The target is an ADP-ribosyl-(dinitrogen reductase) hydrolase from Pseudomonadota.

Target sequence: MKNLITSQSVLDHIWEKHQLRRVDVEECFLNHFESKYIEDDRTKNKTNPPTYWFISENHQSVRLKVACVFKDGHVYLKTAYPPNEVELSIYNNSK

Starting nanobody, numbered sequentially: QVQLQESGGGLVQPGGSLRLSCAASGRTFSRANPSWFRQAPGKEREFVAVAYKFGGFTFYADSVQGRFTVSRDDAKNTVYLQMNSLKPEDTAVYYCAIRALDVNGRPVTYWGQGTQVTVSS

Structure prediction before any mutation:
Amino acid sequence: MKNLITSQSVLDHIWEKHQLRRVDVEECFLNHFESKYIEDDRTKNKTNPPTYWFISENHQSVRLKVACVFKDGHVYLKTAYPPNEVELSIYNNSK
Amino acid sequence: QVQLQESGGGLVQPGGSLRLSCAASGRTFSRANPSWFRQAPGKEREFVAVAYKFGGFTFYADSVQGRFTVSRDDAKNTVYLQMNSLKPEDTAVYYCAIRALDVNGRPVTYWGQGTQVTVSS
């Protein structure tokens, strides 16, 4: 997936904090079944282009939140981690 | 609850082109992200391409990037794979796949039956 861009600093962060690798993120994209994305539009987290996030799972059925930016035909990974109950509720209730 | 049917496979010379189709029935896939996988003899099934609904975004395996193009026609419940500059290593059974909810509300992957692509030197 060459158009999934994962900087080394992002990869180091998700490994150190959550023991996640690029392949876990790739699997989350492949397992994303509703094409549902939530914009992170909170004032302190607002970005240009906007950051979007979704909840999916890897091939080991570990539930993961993936946050990314879409720009010029590429997807830039911002972070990935197991979601909390608030994030699950927001995602499940969104359209 | 979703049935997938691939077509368009065949025998082609190296450097040739083929266009695969996958039609879905039972449910619309307008919110889904239909994808292509392939399995060569003696190898594990591998990802090829995915056509996201969100933003019209596409992902490709590194081995096919720049040669293959995935597209979708939601009105026809059909996903396509245009394969150009075919190589002998592209020889495989090609499967389309959709991840959707089953009758119990659980995410599952639905697979097509597969279509054979053979690139002979």

All structures and binding outcomes here are computed predictions, not measurements.

## Variant 1

What happens on changing the binder's phenylalanine 54 to threonine, phenylalanine 59 to tyrosine and proline 107 to histidine? In CDR2, Phe54 packs against target Tyr37, Tyr52 and Phe70, and Phe59 against target Met1, Asn3, Leu4, Phe29 and Val75. Pro107, in CDR3, meets target Phe33.

Predicted binding is much weaker, so the starting design remains the current lead. No reliable complex emerges. All three mutations add polarity at largely hydrophobic contacts, but their effects cannot be separated.

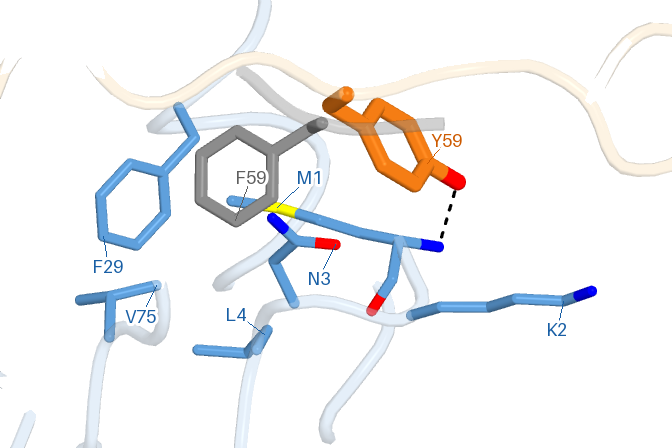
Phenylalanine 59 to tyrosine, with the old side chain gray, the new one orange, and target residues including Met1, Leu4, Phe29 and Val75 blue. Each close-up shows one of several predicted models, with close polar atoms joined by dashes; the text goes by what most predictions agree on, which may be fewer bonds.

## Variant 2

How does the binder respond to changing alanine 32 to arginine and glycine 55 to arginine? Ala32, in CDR1, only grazes target Phe33, and Gly55, in CDR2, makes no lasting contact.

Predicted binding is stronger, and this becomes the current lead. Arg32 packs against target Phe33 and hydrogen-bonds to its backbone. Arg55 lies against target Tyr52 and Phe70, hydrogen-bonding to the tyrosine. The long side chains probably reach surface that the small ones left unused, though either could account for the gain.

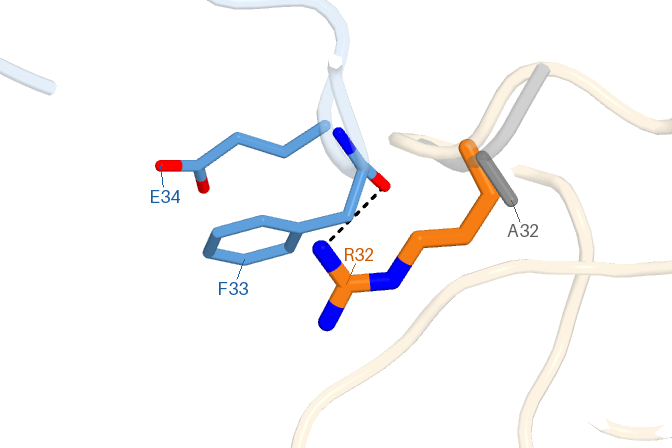
Alanine 32 to arginine, beside target Phe33 and Glu34.

## Variant 3

What follows from changing tyrosine 52 to phenylalanine, leucine 101 to arginine and proline 107 to valine? The binder's Tyr52, in CDR2, touches target Phe29 and Tyr37 and hydrogen-bonds to the Phe29 backbone. Its Leu101 and Pro107 flank target Phe33.

This variant takes over as the current lead, with stronger predicted binding. Binder Phe52 keeps only the packing on target Phe29, while Arg101 and Val107 still meet target Phe33. The contacts do not explain the gain, but the lost hydrogen bond appears dispensable.

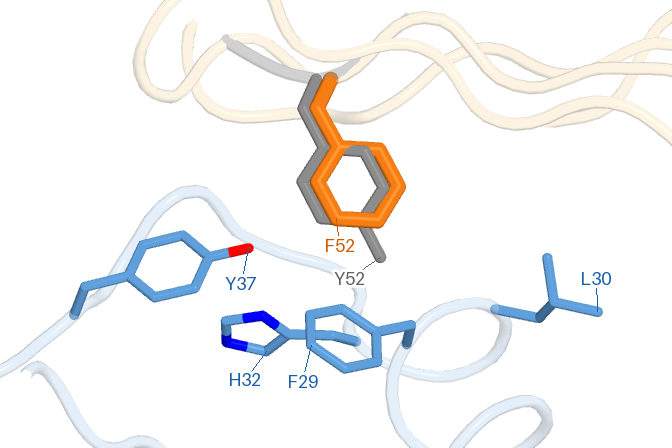
Tyrosine 52 to phenylalanine, near target Phe29, Leu30, His32 and Tyr37.

## Variant 4

What is the effect of changing asparagine 33 to histidine and arginine 55 to threonine? Binder Asn33, in CDR1, hydrogen-bonds to the backbone of target His32, and Arg55 engages target Tyr52 and Phe70.

The pair weakens predicted binding and is dropped. Binder His33 packs along the target loop from His32 to Ser35 and bonds to the Glu34 backbone instead. Thr55 reaches only target Phe70. Either the shifted hydrogen bond or the shorter reach could be responsible.

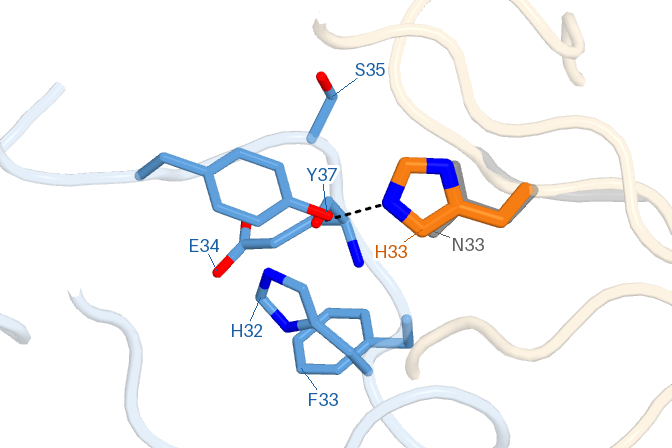
Asparagine 33 to histidine, beside target His32, Glu34 and Ser35.

## Variant 5

How does the design fare on changing phenylalanine 52 to threonine and arginine 101 to asparagine? These binder residues rest on target Phe29 and Phe33, respectively.

Predicted binding is far weaker, and the current lead stands. Asn101 still meets target Phe33, but Thr52 leaves target Phe29 and merely brushes Ser35. Binder Phe59 also loses target Leu4, and binder Tyr60 its backbone bond to target Met1. Removing the ring may unsettle the neighboring grip on the target's N-terminus.

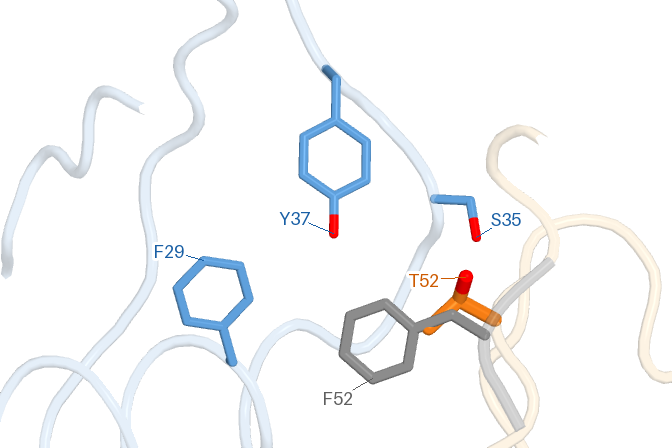
Phenylalanine 52 to threonine, with target Phe29, Ser35 and Tyr37.

## Variant 6

What comes of changing arginine 32 to tryptophan, phenylalanine 52 to lysine and arginine 99 to valine? Binder Arg32 touches target Phe33, and Phe52 touches target Phe29. Arg99, in CDR3, packs against target Asn31 and Phe33 and hydrogen-bonds to the Asn31 backbone.

The combination is rejected, as predicted binding is much weaker. Trp32 hardly reaches target Phe33, and Val99 keeps only that ring. Lys52 bonds to the backbone of target Phe29 and His32, while the binder's backbone bonds to target Ser35 disappear. The new polar contacts apparently cannot replace what is lost.

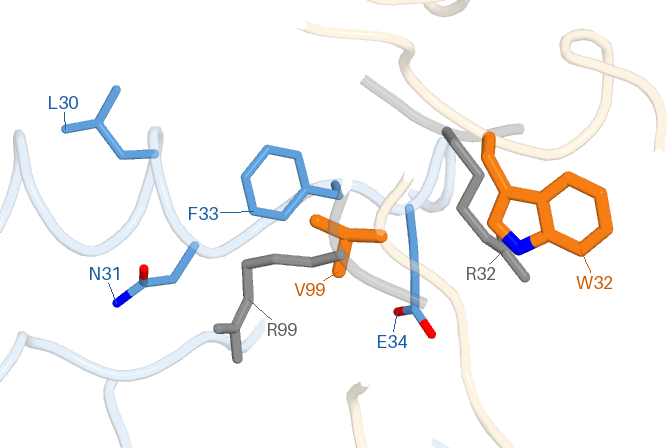
Arginine 99 to valine and arginine 32 to tryptophan, around target Asn31, Phe33 and Glu34.

## Variant 7

What does changing valine 107 to phenylalanine do alone? Binder Val107 sits against Phe33, in a target loop.

Predicted binding becomes much weaker, so valine stays. The new ring touches target Phe33 and Glu57, while binder Arg99 loses its hydrogen bond to target Asn31. The extra bulk probably crowds Arg99, so a larger contact surface comes at the expense of a neighbor.

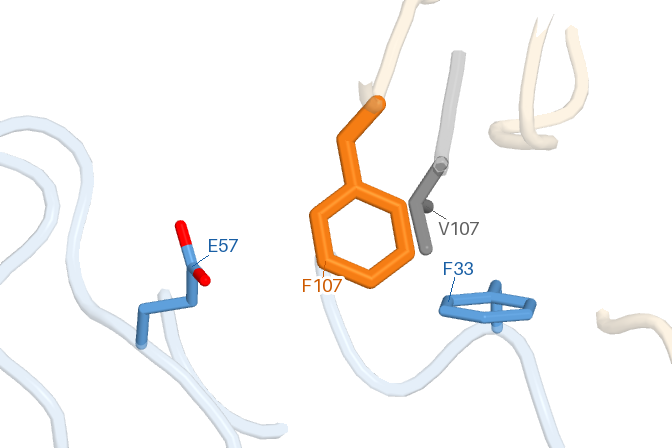
Valine 107 to phenylalanine, beside target Phe33 and Glu57.

## Variant 8

What about changing only phenylalanine 59 to tyrosine? This binder ring sits among target Met1, Asn3, Leu4, Phe29 and Val75.

The added hydroxyl makes predicted binding far weaker and is not kept. No dependable binding pose is found. The mostly hydrophobic pocket probably lacks room or a partner for the hydroxyl, and this mutation could alone explain variant 1.

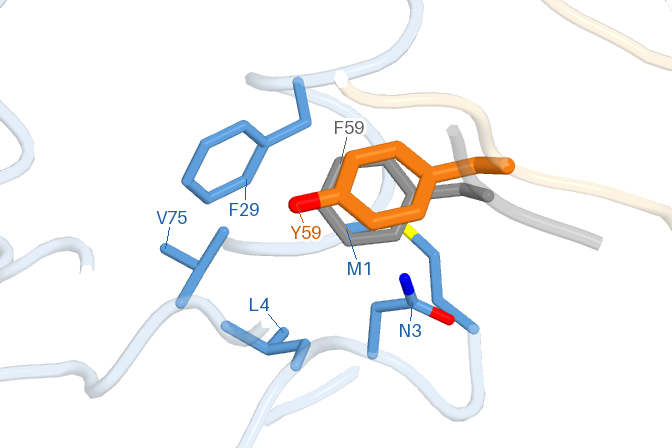
Phenylalanine 59 to tyrosine, among target Met1, Asn3, Leu4, Phe29 and Val75.

## Variant 9

What results from changing arginine 32 to glutamate, phenylalanine 59 to serine and arginine 99 to glycine? Both binder arginines touch target Phe33, Arg99 also holds target Asn31, and Phe59 fills the pocket by the target's N-terminus.

Predicted binding is much weaker, leaving the current lead in place. Glu32 still packs against target Phe33, but Gly99 scarcely does. Ser59 touches target Met1 and hydrogen-bonds to Asn3, giving up Leu4, Phe29 and Val75. Binder Tyr60 and Asp62 lose their bonds to target Met1. An emptied pocket and the missing Arg99 side chain are both plausible causes.

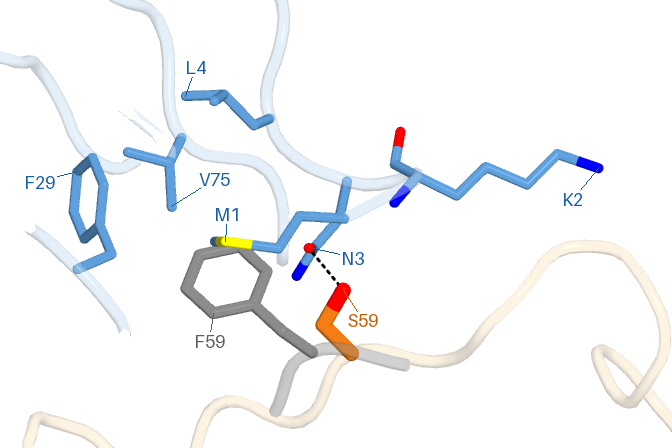
Phenylalanine 59 to serine, with target Met1, Asn3, Leu4, Phe29 and Val75.

## Variant 10

What happens on changing phenylalanine 57 to isoleucine? This CDR2 residue lies across target Phe70, Gly73, His74 and Val75, where two strands meet at a turn.

Stronger predicted binding makes this the current lead. Ile57 keeps all those partners except His74. Binder Gln65 replaces Asp62 against target Lys2, and binder Phe54 loses its backbone bond to target Ser35. A compact, branched side chain may fit the turn better, although the contacts alone do not show why.

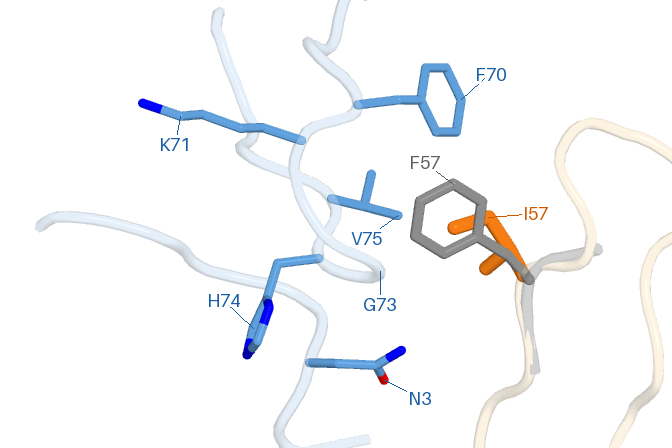
Phenylalanine 57 to isoleucine, against target Phe70, Gly73, His74 and Val75.

## Variant 11

How does changing lysine 53 to tryptophan and arginine 55 to glutamate play out? In CDR2, Lys53 touches target Ser35, while Arg55 packs against target Phe70 and hydrogen-bonds to target Tyr52.

Predicted binding is essentially unchanged, and the current lead is retained. Trp53 still meets target Ser35, and Glu55 keeps target Phe70 without the hydrogen bond. Unless the mutations offset each other, neither position needs a positive charge, which hints that His33 contributes to the loss in variant 4.

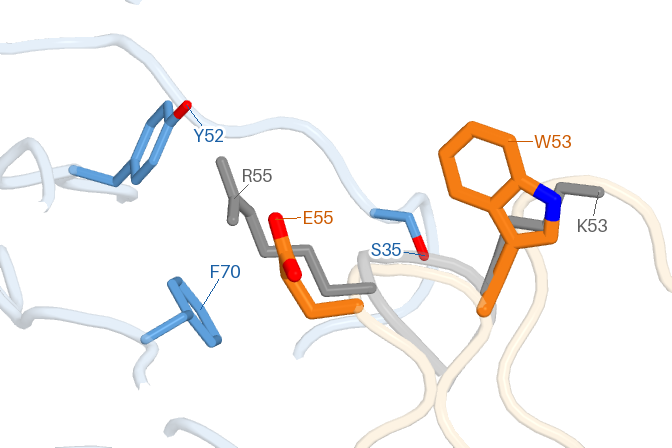
Arginine 55 to glutamate and lysine 53 to tryptophan, near target Ser35, Tyr52 and Phe70.

## Variant 12

What follows from changing phenylalanine 54 to tyrosine and threonine 58 to aspartate? Binder Phe54 sits among target Tyr37, Tyr52 and Phe70, and the backbone of Thr58, also in CDR2, bonds to target Asn3.

The result is far weaker predicted binding, and neither mutation is kept. Both positions hold their contacts, and Tyr54 adds a hydrogen bond to target Tyr52. However, binder Tyr60 and Asp62 let go of target Met1. Either the hydroxyl or the new charge may shift the binder enough to loosen the target's N-terminus.

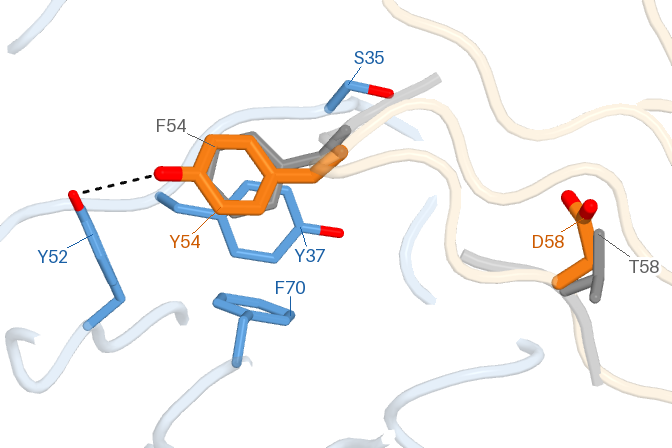
Phenylalanine 54 to tyrosine and threonine 58 to aspartate, with target Tyr37, Tyr52 and Phe70.

## Variant 13

What is the effect of changing asparagine 33 to proline, phenylalanine 54 to arginine and threonine 58 to leucine? Binder Asn33 bonds to the backbone of target His32, Phe54 occupies the target's aromatic cluster, and Thr58 bonds to target Asn3.

Predicted binding is much weaker, so the variant is discarded. The complex cannot be modelled with confidence. Proline removes a hydrogen-bonding side chain and arginine brings charge into the cluster, but neither can be singled out.

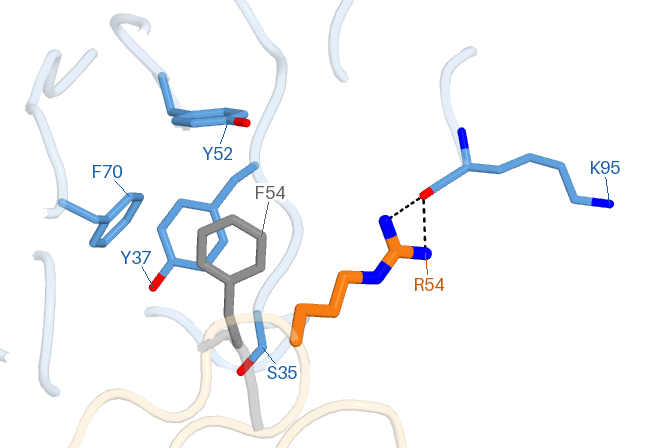
Phenylalanine 54 to arginine, near target Tyr37, Tyr52, Phe70 and Lys95.

## Variant 14

What comes of changing phenylalanine 52 to tryptophan, isoleucine 57 to leucine and arginine 101 to glycine? Binder Phe52 meets target Phe29, Ile57 covers target Phe70, Gly73 and Val75, and Arg101 meets target Phe33.

The current lead holds, since predicted binding is far weaker. Trp52 spreads onto target Tyr37 and Phe70, Leu57 loses target Val75, and Gly101 barely reaches target Phe33. Binder Phe59 loses target Leu4 and Phe29, suggesting that the reshaped neighbors displace it.

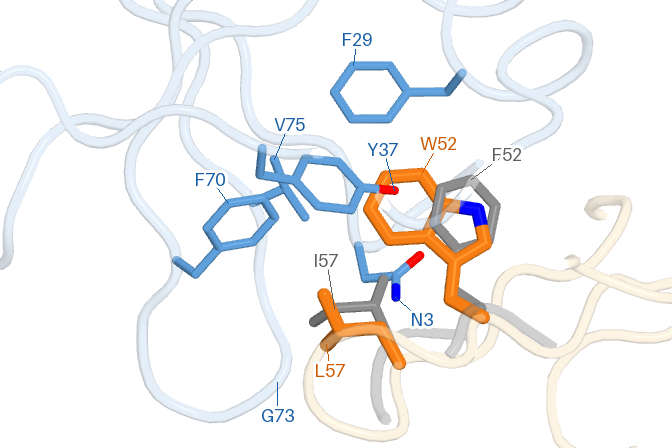
Isoleucine 57 to leucine and phenylalanine 52 to tryptophan, with target Phe29, Tyr37, Phe70 and Val75.

## Variant 15

How does the binder fare on changing arginine 32 to glycine, phenylalanine 54 to serine and arginine 99 to threonine? Arg32 now only skims target Phe33 and Glu34, and Phe54 sits in the target's aromatic cluster. Arg99 holds target Asn31 and Phe33 and forms a salt bridge with target Glu57.

Much weaker predicted binding rules this variant out. No trustworthy pose remains. Shortening side chains at both the cluster and the salt bridge probably removes too much support.

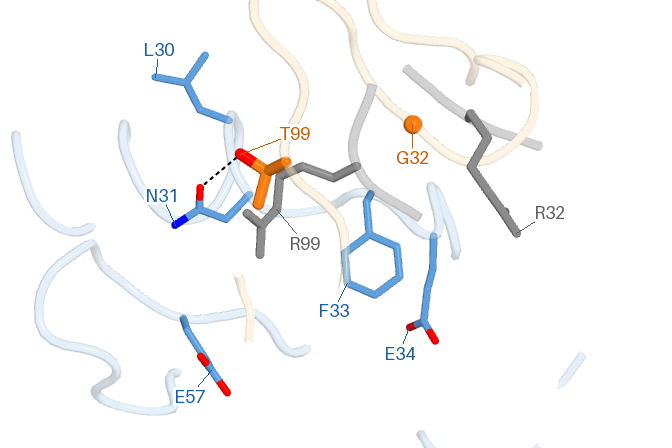
Arginine 99 to threonine and arginine 32 to glycine, near target Asn31, Phe33, Glu34 and Glu57.

## Variant 16

What does changing phenylalanine 59 to tyrosine do with Ile57 nearby in the binder? Phe59 still contacts target Met1, Asn3, Leu4, Phe29 and Val75.

Once again predicted binding is far weaker, and phenylalanine stays. There is no credible pose, so the smaller neighbor does not seem to make room for the hydroxyl.

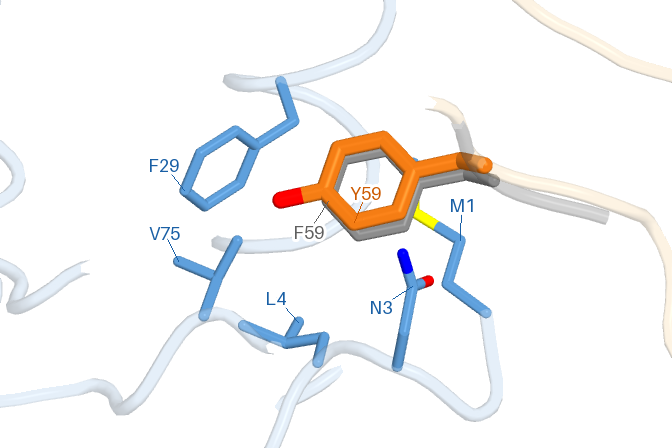
Phenylalanine 59 to tyrosine, surrounded by target Met1, Asn3, Leu4, Phe29 and Val75.

## Variant 17

What happens on changing arginine 31 to lysine? This CDR1 residue makes a backbone-to-backbone hydrogen bond with target Ser35.

Predicted binding stays about the same, and the current lead is kept. Lys31 makes the same bond, as expected for a contact that does not use the side chain.

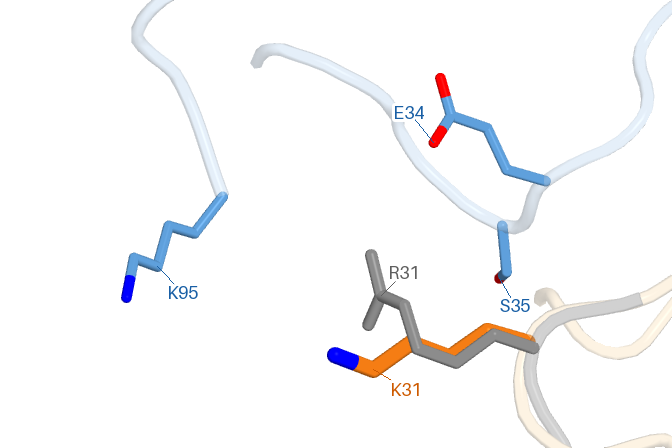
Arginine 31 to lysine, beside target Glu34, Ser35 and Lys95.

## What the target wants

The best design is variant 10, which carries Arg32, Phe52, Arg55, Ile57, Arg101 and Val107. Its predicted binding is much stronger than that of the start, with a confidently modelled interface.

Final sequence: QVQLQESGGGLVQPGGSLRLSCAASGRTFSRRNPSWFRQAPGKEREFVAVAFKFRGITFYADSVQGRFTVSRDDAKNTVYLQMNSLKPEDTAVYYCAIRARDVNGRVVTYWGQGTQVTVSS

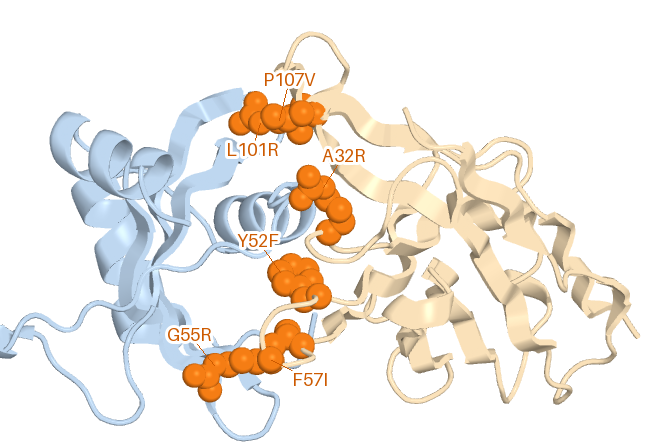
The final complex, with the target pale blue, the binder pale orange and side chains that differ from the start as orange spheres.

The predictions favor a hydrophobic CDR2. The clearest preferences are binder Phe59 in the pocket lined by target Met1, Leu4, Phe29 and Val75, and binder Ile57, rather than phenylalanine, over target Phe70, Gly73 and Val75. Combined mutations also point to binder Phe52 against target Phe29 and binder Phe54 among target Tyr37, Tyr52 and Phe70.

Around this core, the favored binder keeps Arg99 reaching target Asn31 and Glu57, Arg101 and a compact Val107 beside target Phe33, and Asn33 bonded to target His32. Its framework residues Tyr60 and Asp62 hold the backbone of target Met1. Arg32 and Arg55 help as a pair, though Arg32 ends with little contact, and binder positions 31, 53 and 55 appear to tolerate some change.

The predictions argue against a hydroxyl on the binder's ring at 59, a bulky ring at 107 and, less directly, replacing Phe52, Phe54 or Arg99. They also disfavor new contacts that cost the binder its hold on the target's N-terminus.